# Nanobody substitutions against a bacterial peptidyl-prolyl cis-trans isomerase

The target was a bacterial peptidyl-prolyl cis-trans isomerase.

Target sequence: MRISSSLVLAGLLAAPFAAAQAAGPVTTASGLVYESLKDGTGESPKATDTVKVHYKGTFLDGKEFDSSYKRGEPTSFPLNRVIPCWTEGVQRMKPGGKAKLTCPPAIAYGAAGAGGVIPPNATLNFEVELISVGR

Starting nanobody (VHH), numbered sequentially along the chain: QVQLVETGGGLVQAGGSLRLSCATSGFTFDVILSGWYRQAPGKERELVASILGNGRIYYADSVKGRFTISRDNAKNTISLEMNSLKPDDTAVYYCNINSLFMSTNDNWGQGTQVTVSS

All structures were computed, and every effect on binding is a prediction rather than a measurement.

## 1. Asp30Leu/Ser99Tyr

In the starting binder, the first baseline, Asp30 of CDR1 rested against target Thr75, and Ser99 of CDR3 grazed target Phe77. Carrying Asp30Leu/Ser99Tyr, the modelled complex appeared less stable than the baseline. The mutant could not be placed reliably on the target, so its contacts were unknown, and neither substitution could be blamed alone. Both were dropped.

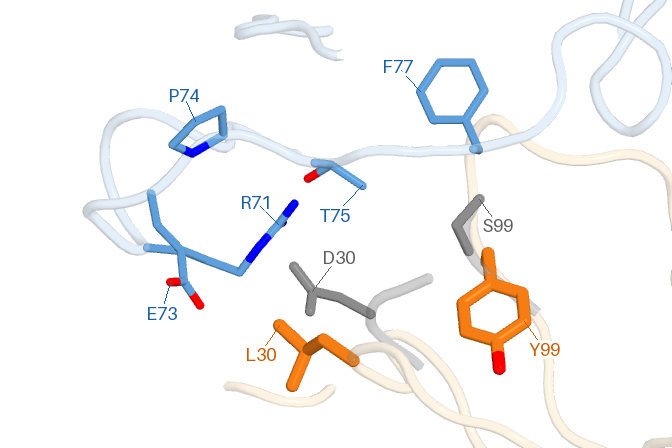
Asp30Leu/Ser99Tyr, with old side chains in gray, new ones in orange, and target Arg71, Glu73, Pro74, Thr75 and Phe77 in blue. Throughout, dashed lines are the polar contacts of just the one model drawn; a bond that most other predictions lack is treated as absent in the text.

## 2. Val31Asn

Binder Val31, in CDR1, had no consistent contact with the target. Val31Asn was annotated as affinity-reducing in the prediction, and the baseline stood. No dependable binding geometry emerged, so contacts could not explain the loss.

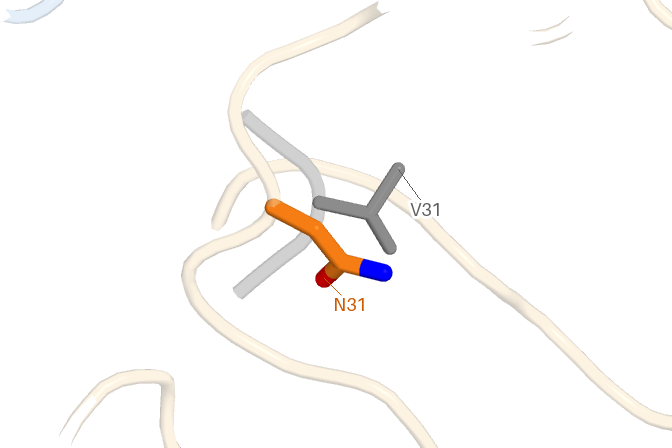
Val31Asn, with no target residue near enough to be drawn.

## 3. Ser99Tyr/Asn107Arg

In the binder's CDR3, Ser99 lightly touched target Phe77, while Asn107 had no regular partner. With Ser99Tyr/Asn107Arg made, predicted binding was essentially untouched, and the pair was not kept.

Tyr99 leaned on target Thr75, while Arg107 sat near the like charge of target Arg81. Binder Leu100 lost contact with target Asp66, and binder Phe101 with target Phe126, so gains and losses may have cancelled. The tolerance of Tyr99 here cast suspicion on Asp30Leu in the first mutant, without proving it responsible.

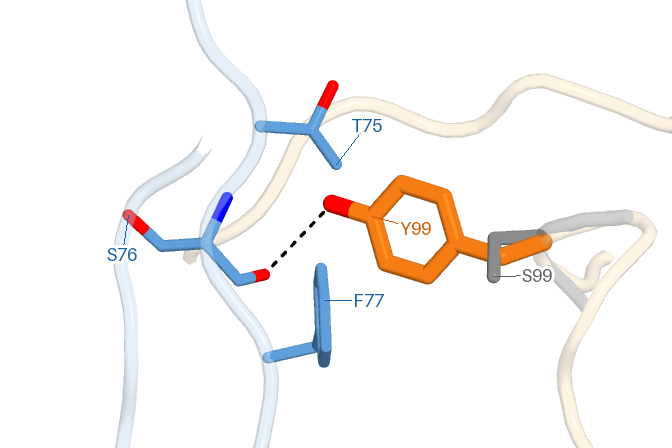
Ser99Tyr with target Thr75, Ser76 and Phe77.

## 4. Asp106Gln

Binder Asp106, in CDR3, made no lasting contact with the target. Against the baseline, Asp106Gln was predicted to leave binding about the same. Gln106 reached target Arg81, but any benefit may have been offset by removing a negative charge near that arginine. Asp106 stayed.

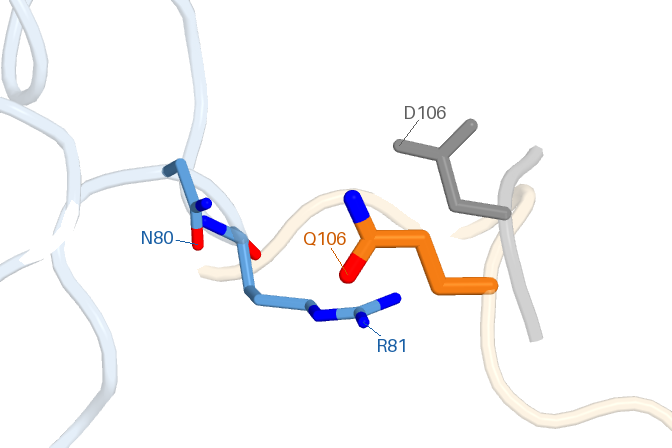
Asp106Gln with target Asn80 and Arg81.

## 5. Phe101Leu/Ser103Arg

Binder Phe101, in CDR3, occupied a hydrophobic pocket formed by target Tyr55, Phe77, Val82, Trp86 and Phe126, and its backbone hydrogen-bonded to target Ile83 and Tyr109. Binder Ser103 shared a backbone hydrogen bond with target Arg81. Carrying Phe101Leu/Ser103Arg, the computed complex appeared more stable, and this mutant became the baseline.

Leu101 kept the aromatic pocket contacts and the backbone bond to target Ile83. It packed against target Ile83 in place of Val82 and lost the bond to Tyr109. Arg103 preserved the backbone pairing and also lay along target Arg81, Val82, Ile83 and Pro84. Leucine probably still satisfied the pocket while the long arginine covered extra surface, but their contributions were not separated.

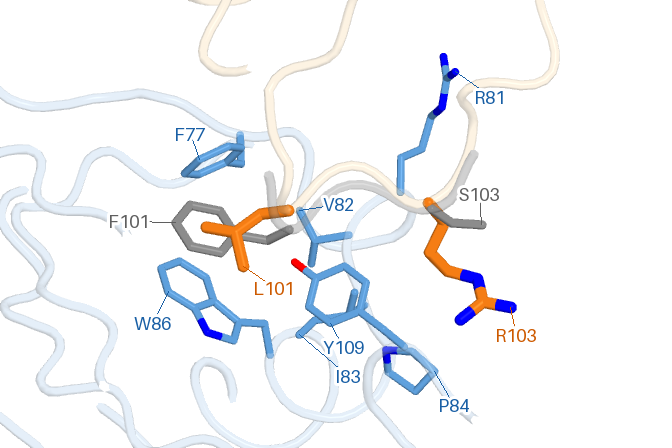
Phe101Leu/Ser103Arg with target Phe77, Arg81, Val82, Ile83, Pro84, Trp86 and Tyr109.

## 6. Ser99Gly

Binder Ser99 now made glancing contact with target Asp66 and Phe77. The predicted annotation for Ser99Gly was affinity-reducing, so serine was retained. Gly99 had no persistent target contact. Since serine had touched so little, the cost may have come from glycine loosening the loop that presented binder Leu100 and Leu101.

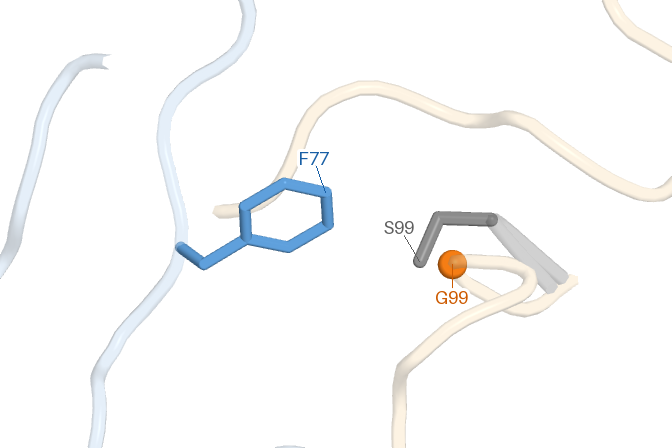
Ser99Gly with target Phe77.

## 7. Gly53Arg

Binder Gly53, in CDR2, had no stable partner on the target. With Gly53Arg made, binding was expected to be greatly improved, and the substitution was carried forward.

Arg53 lay against target Arg71 despite their shared positive charge. Binder Ile32 gained contact with target Asp66, and binder Leu33 moved from target Gly115 to Val117. Arginines can stack through their flat guanidinium groups, and such packing, along with the altered CDR1 contacts, may have outweighed the repulsion.

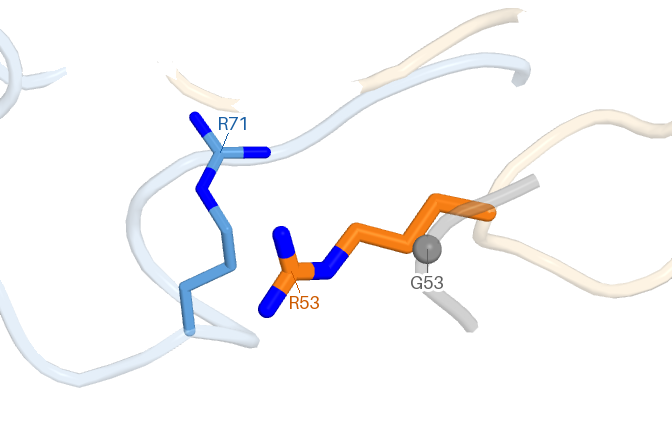
Gly53Arg with target Arg71.

## 8. Arg53Lys

Arg53Lys kept the positive charge of the binder residue lying against target Arg71. Against the baseline, it was predicted to leave the nanobody a poorer binder, and arginine stayed.

Lys53 still touched target Arg71, but binder Asp30 lost a hydrogen bond to target Thr75, and binder Ile32 left target Asp66. Binder Arg56 also approached the positive target Lys63. The comparison suggested that arginine's shape mattered, since lysine brought the same repulsion without the flat end group.

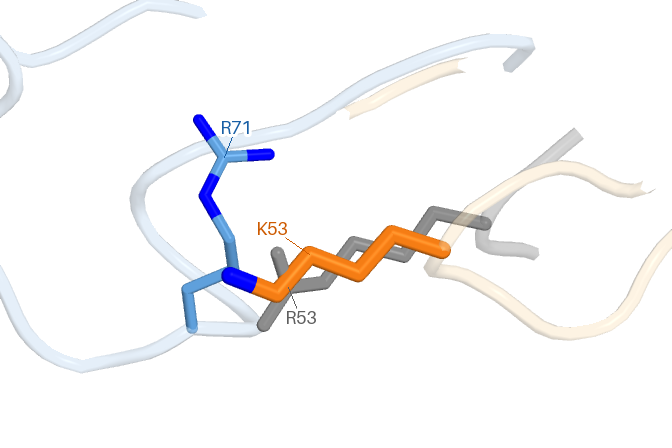
Arg53Lys with target Arg71.

## 9. Arg56Gly/Leu100Ser

Binder Arg56, in CDR2, brushed target Phe59. Binder Leu100, in CDR3, nestled against target Phe65, Tyr109 and Ile118, with a hydrogen bond from its backbone to Tyr109. Carrying Arg56Gly/Leu100Ser, the modelled complex appeared far less stable than the baseline, and the pair was discarded.

The mutant had no trustworthy placement on the target. A small polar serine would poorly replace leucine on this hydrophobic patch, making it the likelier cause, although Arg56Gly may have contributed.

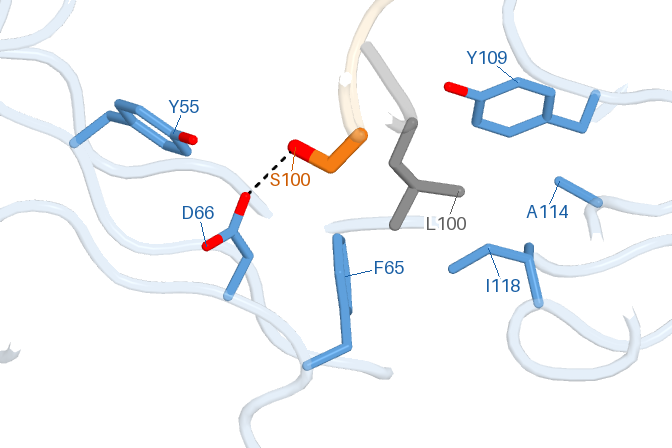
Leu100Ser with target Tyr55, Phe65, Asp66, Tyr109, Ala114 and Ile118.

## 10. Thr104Asp

Binder Thr104, in CDR3, did not consistently touch the target. The prediction classed Thr104Asp as affinity-enhancing, and it joined the baseline. Asp104 formed a salt bridge with target Arg81, so the gain probably came from pairing an opposite charge with a residue that CDR3 already held by its backbone.

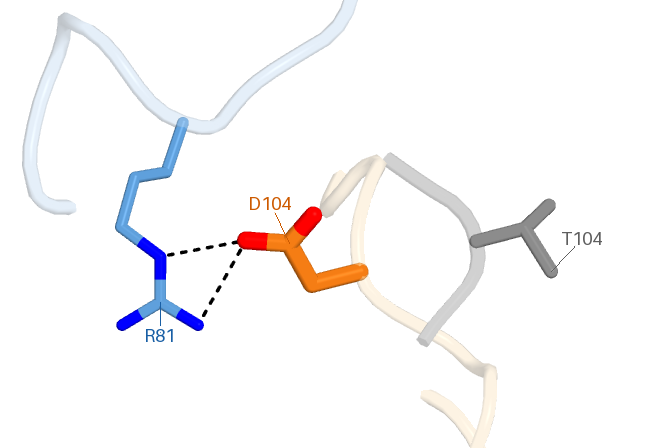
Thr104Asp with target Arg81.

## 11. Ser50Ala/Ser99Val

Binder Ser50, in CDR2, hydrogen-bonded to the backbone of target Gly115, and binder Ser99 skimmed target Phe77. With Ser50Ala/Ser99Val made, binding was expected to be severely compromised, so both serines remained.

Neither new residue kept a target contact. The binder also lost Asp30's bond to target Thr75 and Leu52's contact with target Phe65, while its Leu33 slid from target Val117 to Gly115. New contacts from binder Phe29 to target Pro78 and from the binder Leu101 backbone to target Tyr109 evidently did not compensate. Losing the Ser50 hydroxyl was a plausible cause, though branched Val99 might also have disturbed CDR3.

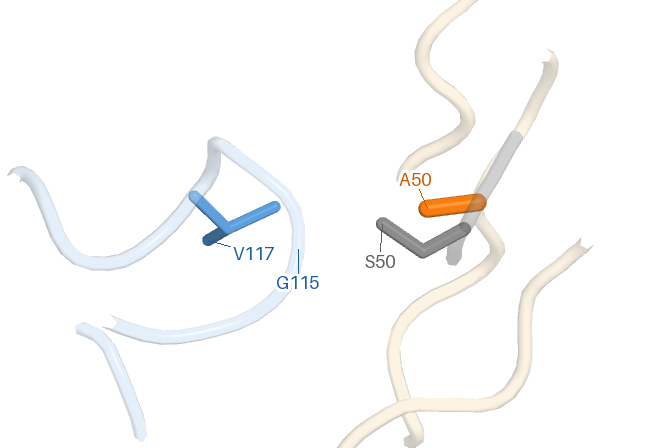
Ser50Ala with target Gly115 and Val117.

## 12. Leu100Met/Leu101Val

Binder Leu100 sat against target Phe65 and Tyr109, and binder Leu101 against target Tyr55, Phe77, Ile83, Trp86 and Phe126. Against the baseline, Leu100Met/Leu101Val was predicted to give a much poorer binder, and both leucines were kept.

The backbone hydrogen bonds survived, but Met100 traded its aromatic packing for target Ile118. Val101 gained target Val82 and no longer packed against Ile83 or Phe126. Valine was probably too short to fill the pocket, and methionine may have fitted its patch less well. Whichever mattered more, hydrophobicity alone seemed insufficient.

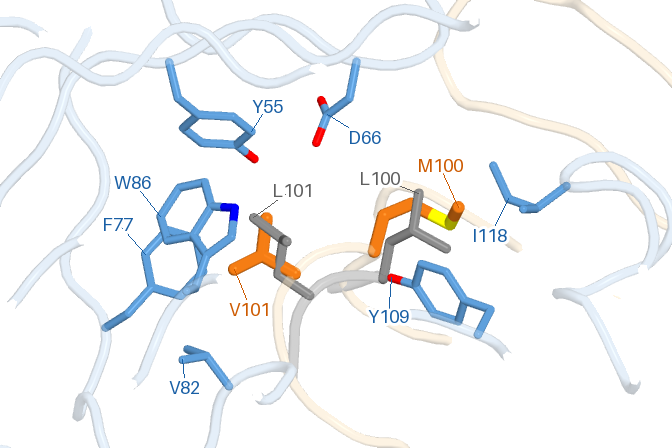
Leu100Met/Leu101Val with target Tyr55, Asp66, Phe77, Val82, Trp86, Tyr109 and Ile118.

## 13. Arg56Tyr/Asn98Lys

Binder Arg56 made marginal contact with target Phe59, Lys63 and Glu64, while Asn98, in CDR3, had no regular target partner. Carrying Arg56Tyr/Asn98Lys, the computed complex appeared more stable, and the mutant became the baseline.

Tyr56 only grazed target Lys63, and Lys98 made no lasting contact. Binder Leu33 gained target Ala114, while binder Asp104 lost its salt bridge to target Arg81. Removing a positive charge near target Lys63 may have helped, but the contacts did not clearly explain the gain or assign it to either substitution.

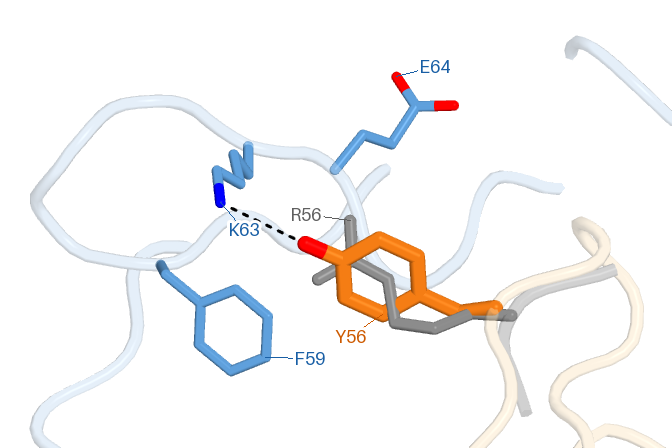
Arg56Tyr with target Phe59, Lys63 and Glu64.

## 14. Leu33Asp

Binder Leu33, in CDR1, rested on Ala114 and Val117 in a target loop. The predicted annotation for Leu33Asp was strongly affinity-reducing, and the baseline was unchanged.

Asp33 had no sustained target contact, and the binder shifted. Its Thr28 met target Arg71, Glu73 and Pro74, while its Asp30, Ile32 and Leu47 lost their contacts with target Thr75, Asp66 and Gly115, respectively. A short, charged side chain probably could not replace leucine's nonpolar hold on the loop.

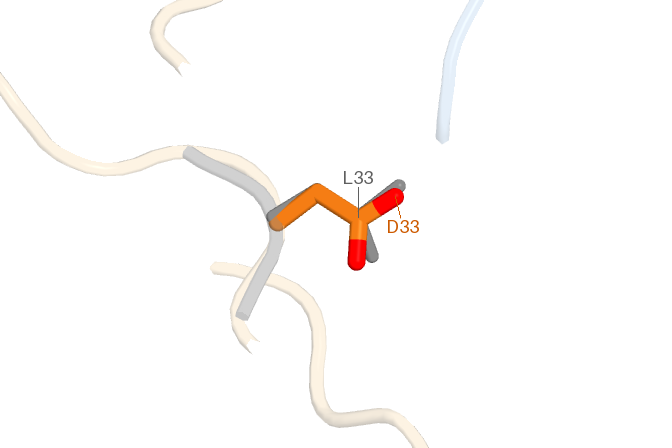
Leu33Asp, with the old binder laid onto the new pose and no target residue near enough to be drawn.

## 15. Leu33Ser

Leu33Ser put a small, uncharged residue where the binder's leucine met target Ala114 and Val117. With this substitution made, predicted binding was badly compromised, and leucine stayed.

Ser33 did not engage the target, and the binder again moved. Its Phe29 reached target Ser76 and Pro78, its Asp30 gave up bonds to target Arg71 and Thr75 for contact with Phe77, and its Ile32 left target Asp66. Because both serine and aspartate fared so poorly, lost hydrophobic bulk was a better explanation than charge alone.

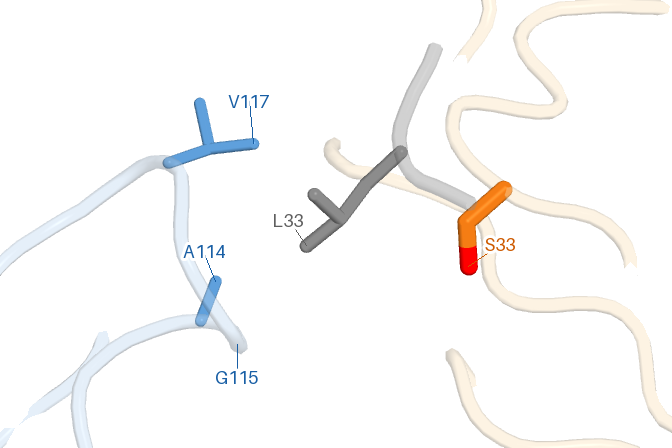
Leu33Ser with target Ala114, Gly115 and Val117.

## 16. Ser50Gln/Tyr56Gly

In the binder's CDR2, Ser50 hydrogen-bonded to the backbone of target Gly115, and Tyr56 just reached target Lys63. Against the baseline, Ser50Gln/Tyr56Gly was predicted to leave a far poorer binder, and it was not adopted.

Neither new residue held a target contact, and the binder changed position. Its Asp30 lost the bond to target Thr75 and approached the like-charged target Asp66, while its Ile32 and Leu33 left target Asp66 and Ala114, respectively. Binder Leu100 gained target Ile118. Together with the alanine mutant, this suggested that position 50 needed a small hydrogen-bonding side chain, although it was never changed alone.

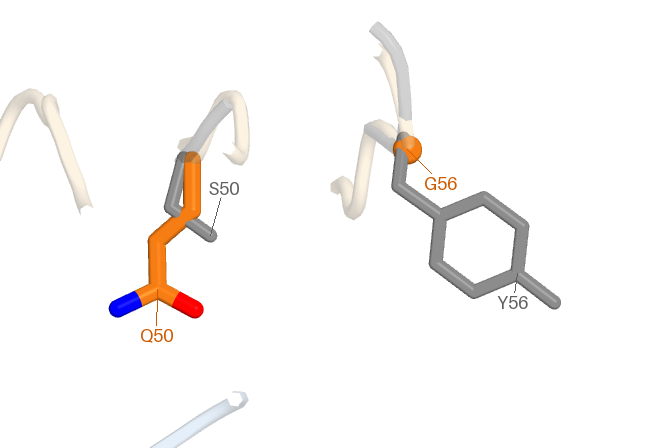
Ser50Gln/Tyr56Gly, with the old binder laid onto the new pose and no target residue near enough to be drawn.

## Final design

The best design was mutant 13, which carried Gly53Arg/Arg56Tyr/Asn98Lys/Phe101Leu/Ser103Arg/Thr104Asp. It was predicted to bind far better than the starting nanobody, and its interface was modelled with confidence.

Final sequence: QVQLVETGGGLVQAGGSLRLSCATSGFTFDVILSGWYRQAPGKERELVASILRNGYIYYADSVKGRFTISRDNAKNTISLEMNSLKPDDTAVYYCNIKSLLMRDNDNWGQGTQVTVSS

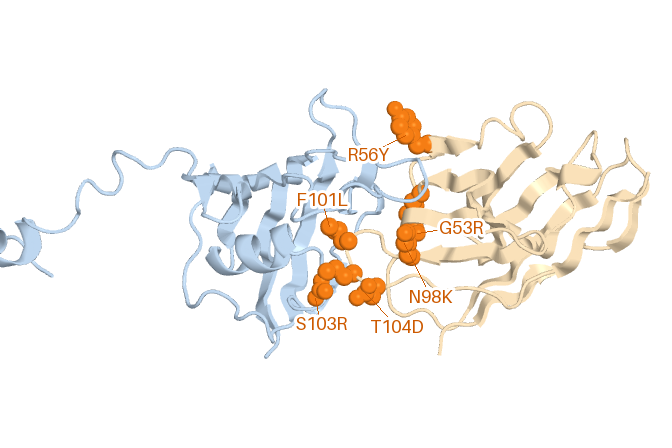
The whole final complex, with the target in pale blue, the binder in pale orange and the side chains that differ from the start as orange spheres.

## What the predictions favored

In the binder's CDR3, the predictions favored well-fitted hydrophobic side chains: Leu100 against target Phe65 and Tyr109, and Leu101 in the aromatic pocket. Backbone hydrogen bonds to target Arg81, Ile83 and Tyr109 secured this loop, and binder Met102 covered target Phe77, Pro78 and Arg81. A long Arg103, introduced together with Leu101, extended the contact to target Pro84. An acidic residue at binder position 104 also helped, although its salt bridge did not persist.

In CDR1 and CDR2, they favored nonpolar Leu33 and probably the small hydroxyl of Ser50 against the target's Ala114–Val117 loop, which binder Leu47, Leu52 and Tyr58 also touched. Beside target Arg71, arginine was preferred to glycine or lysine at binder position 53, despite the like charge. Binder Asp30 bonded to target Arg71 and Thr75, and many poorer mutants lost the latter bond.

The predictions argued against small polar or acidic residues at binder position 33 and glycine at 99. On the less direct evidence of paired substitutions, they also disfavored replacing Asp30, Ser50 or Leu100, or shortening Leu101 to valine.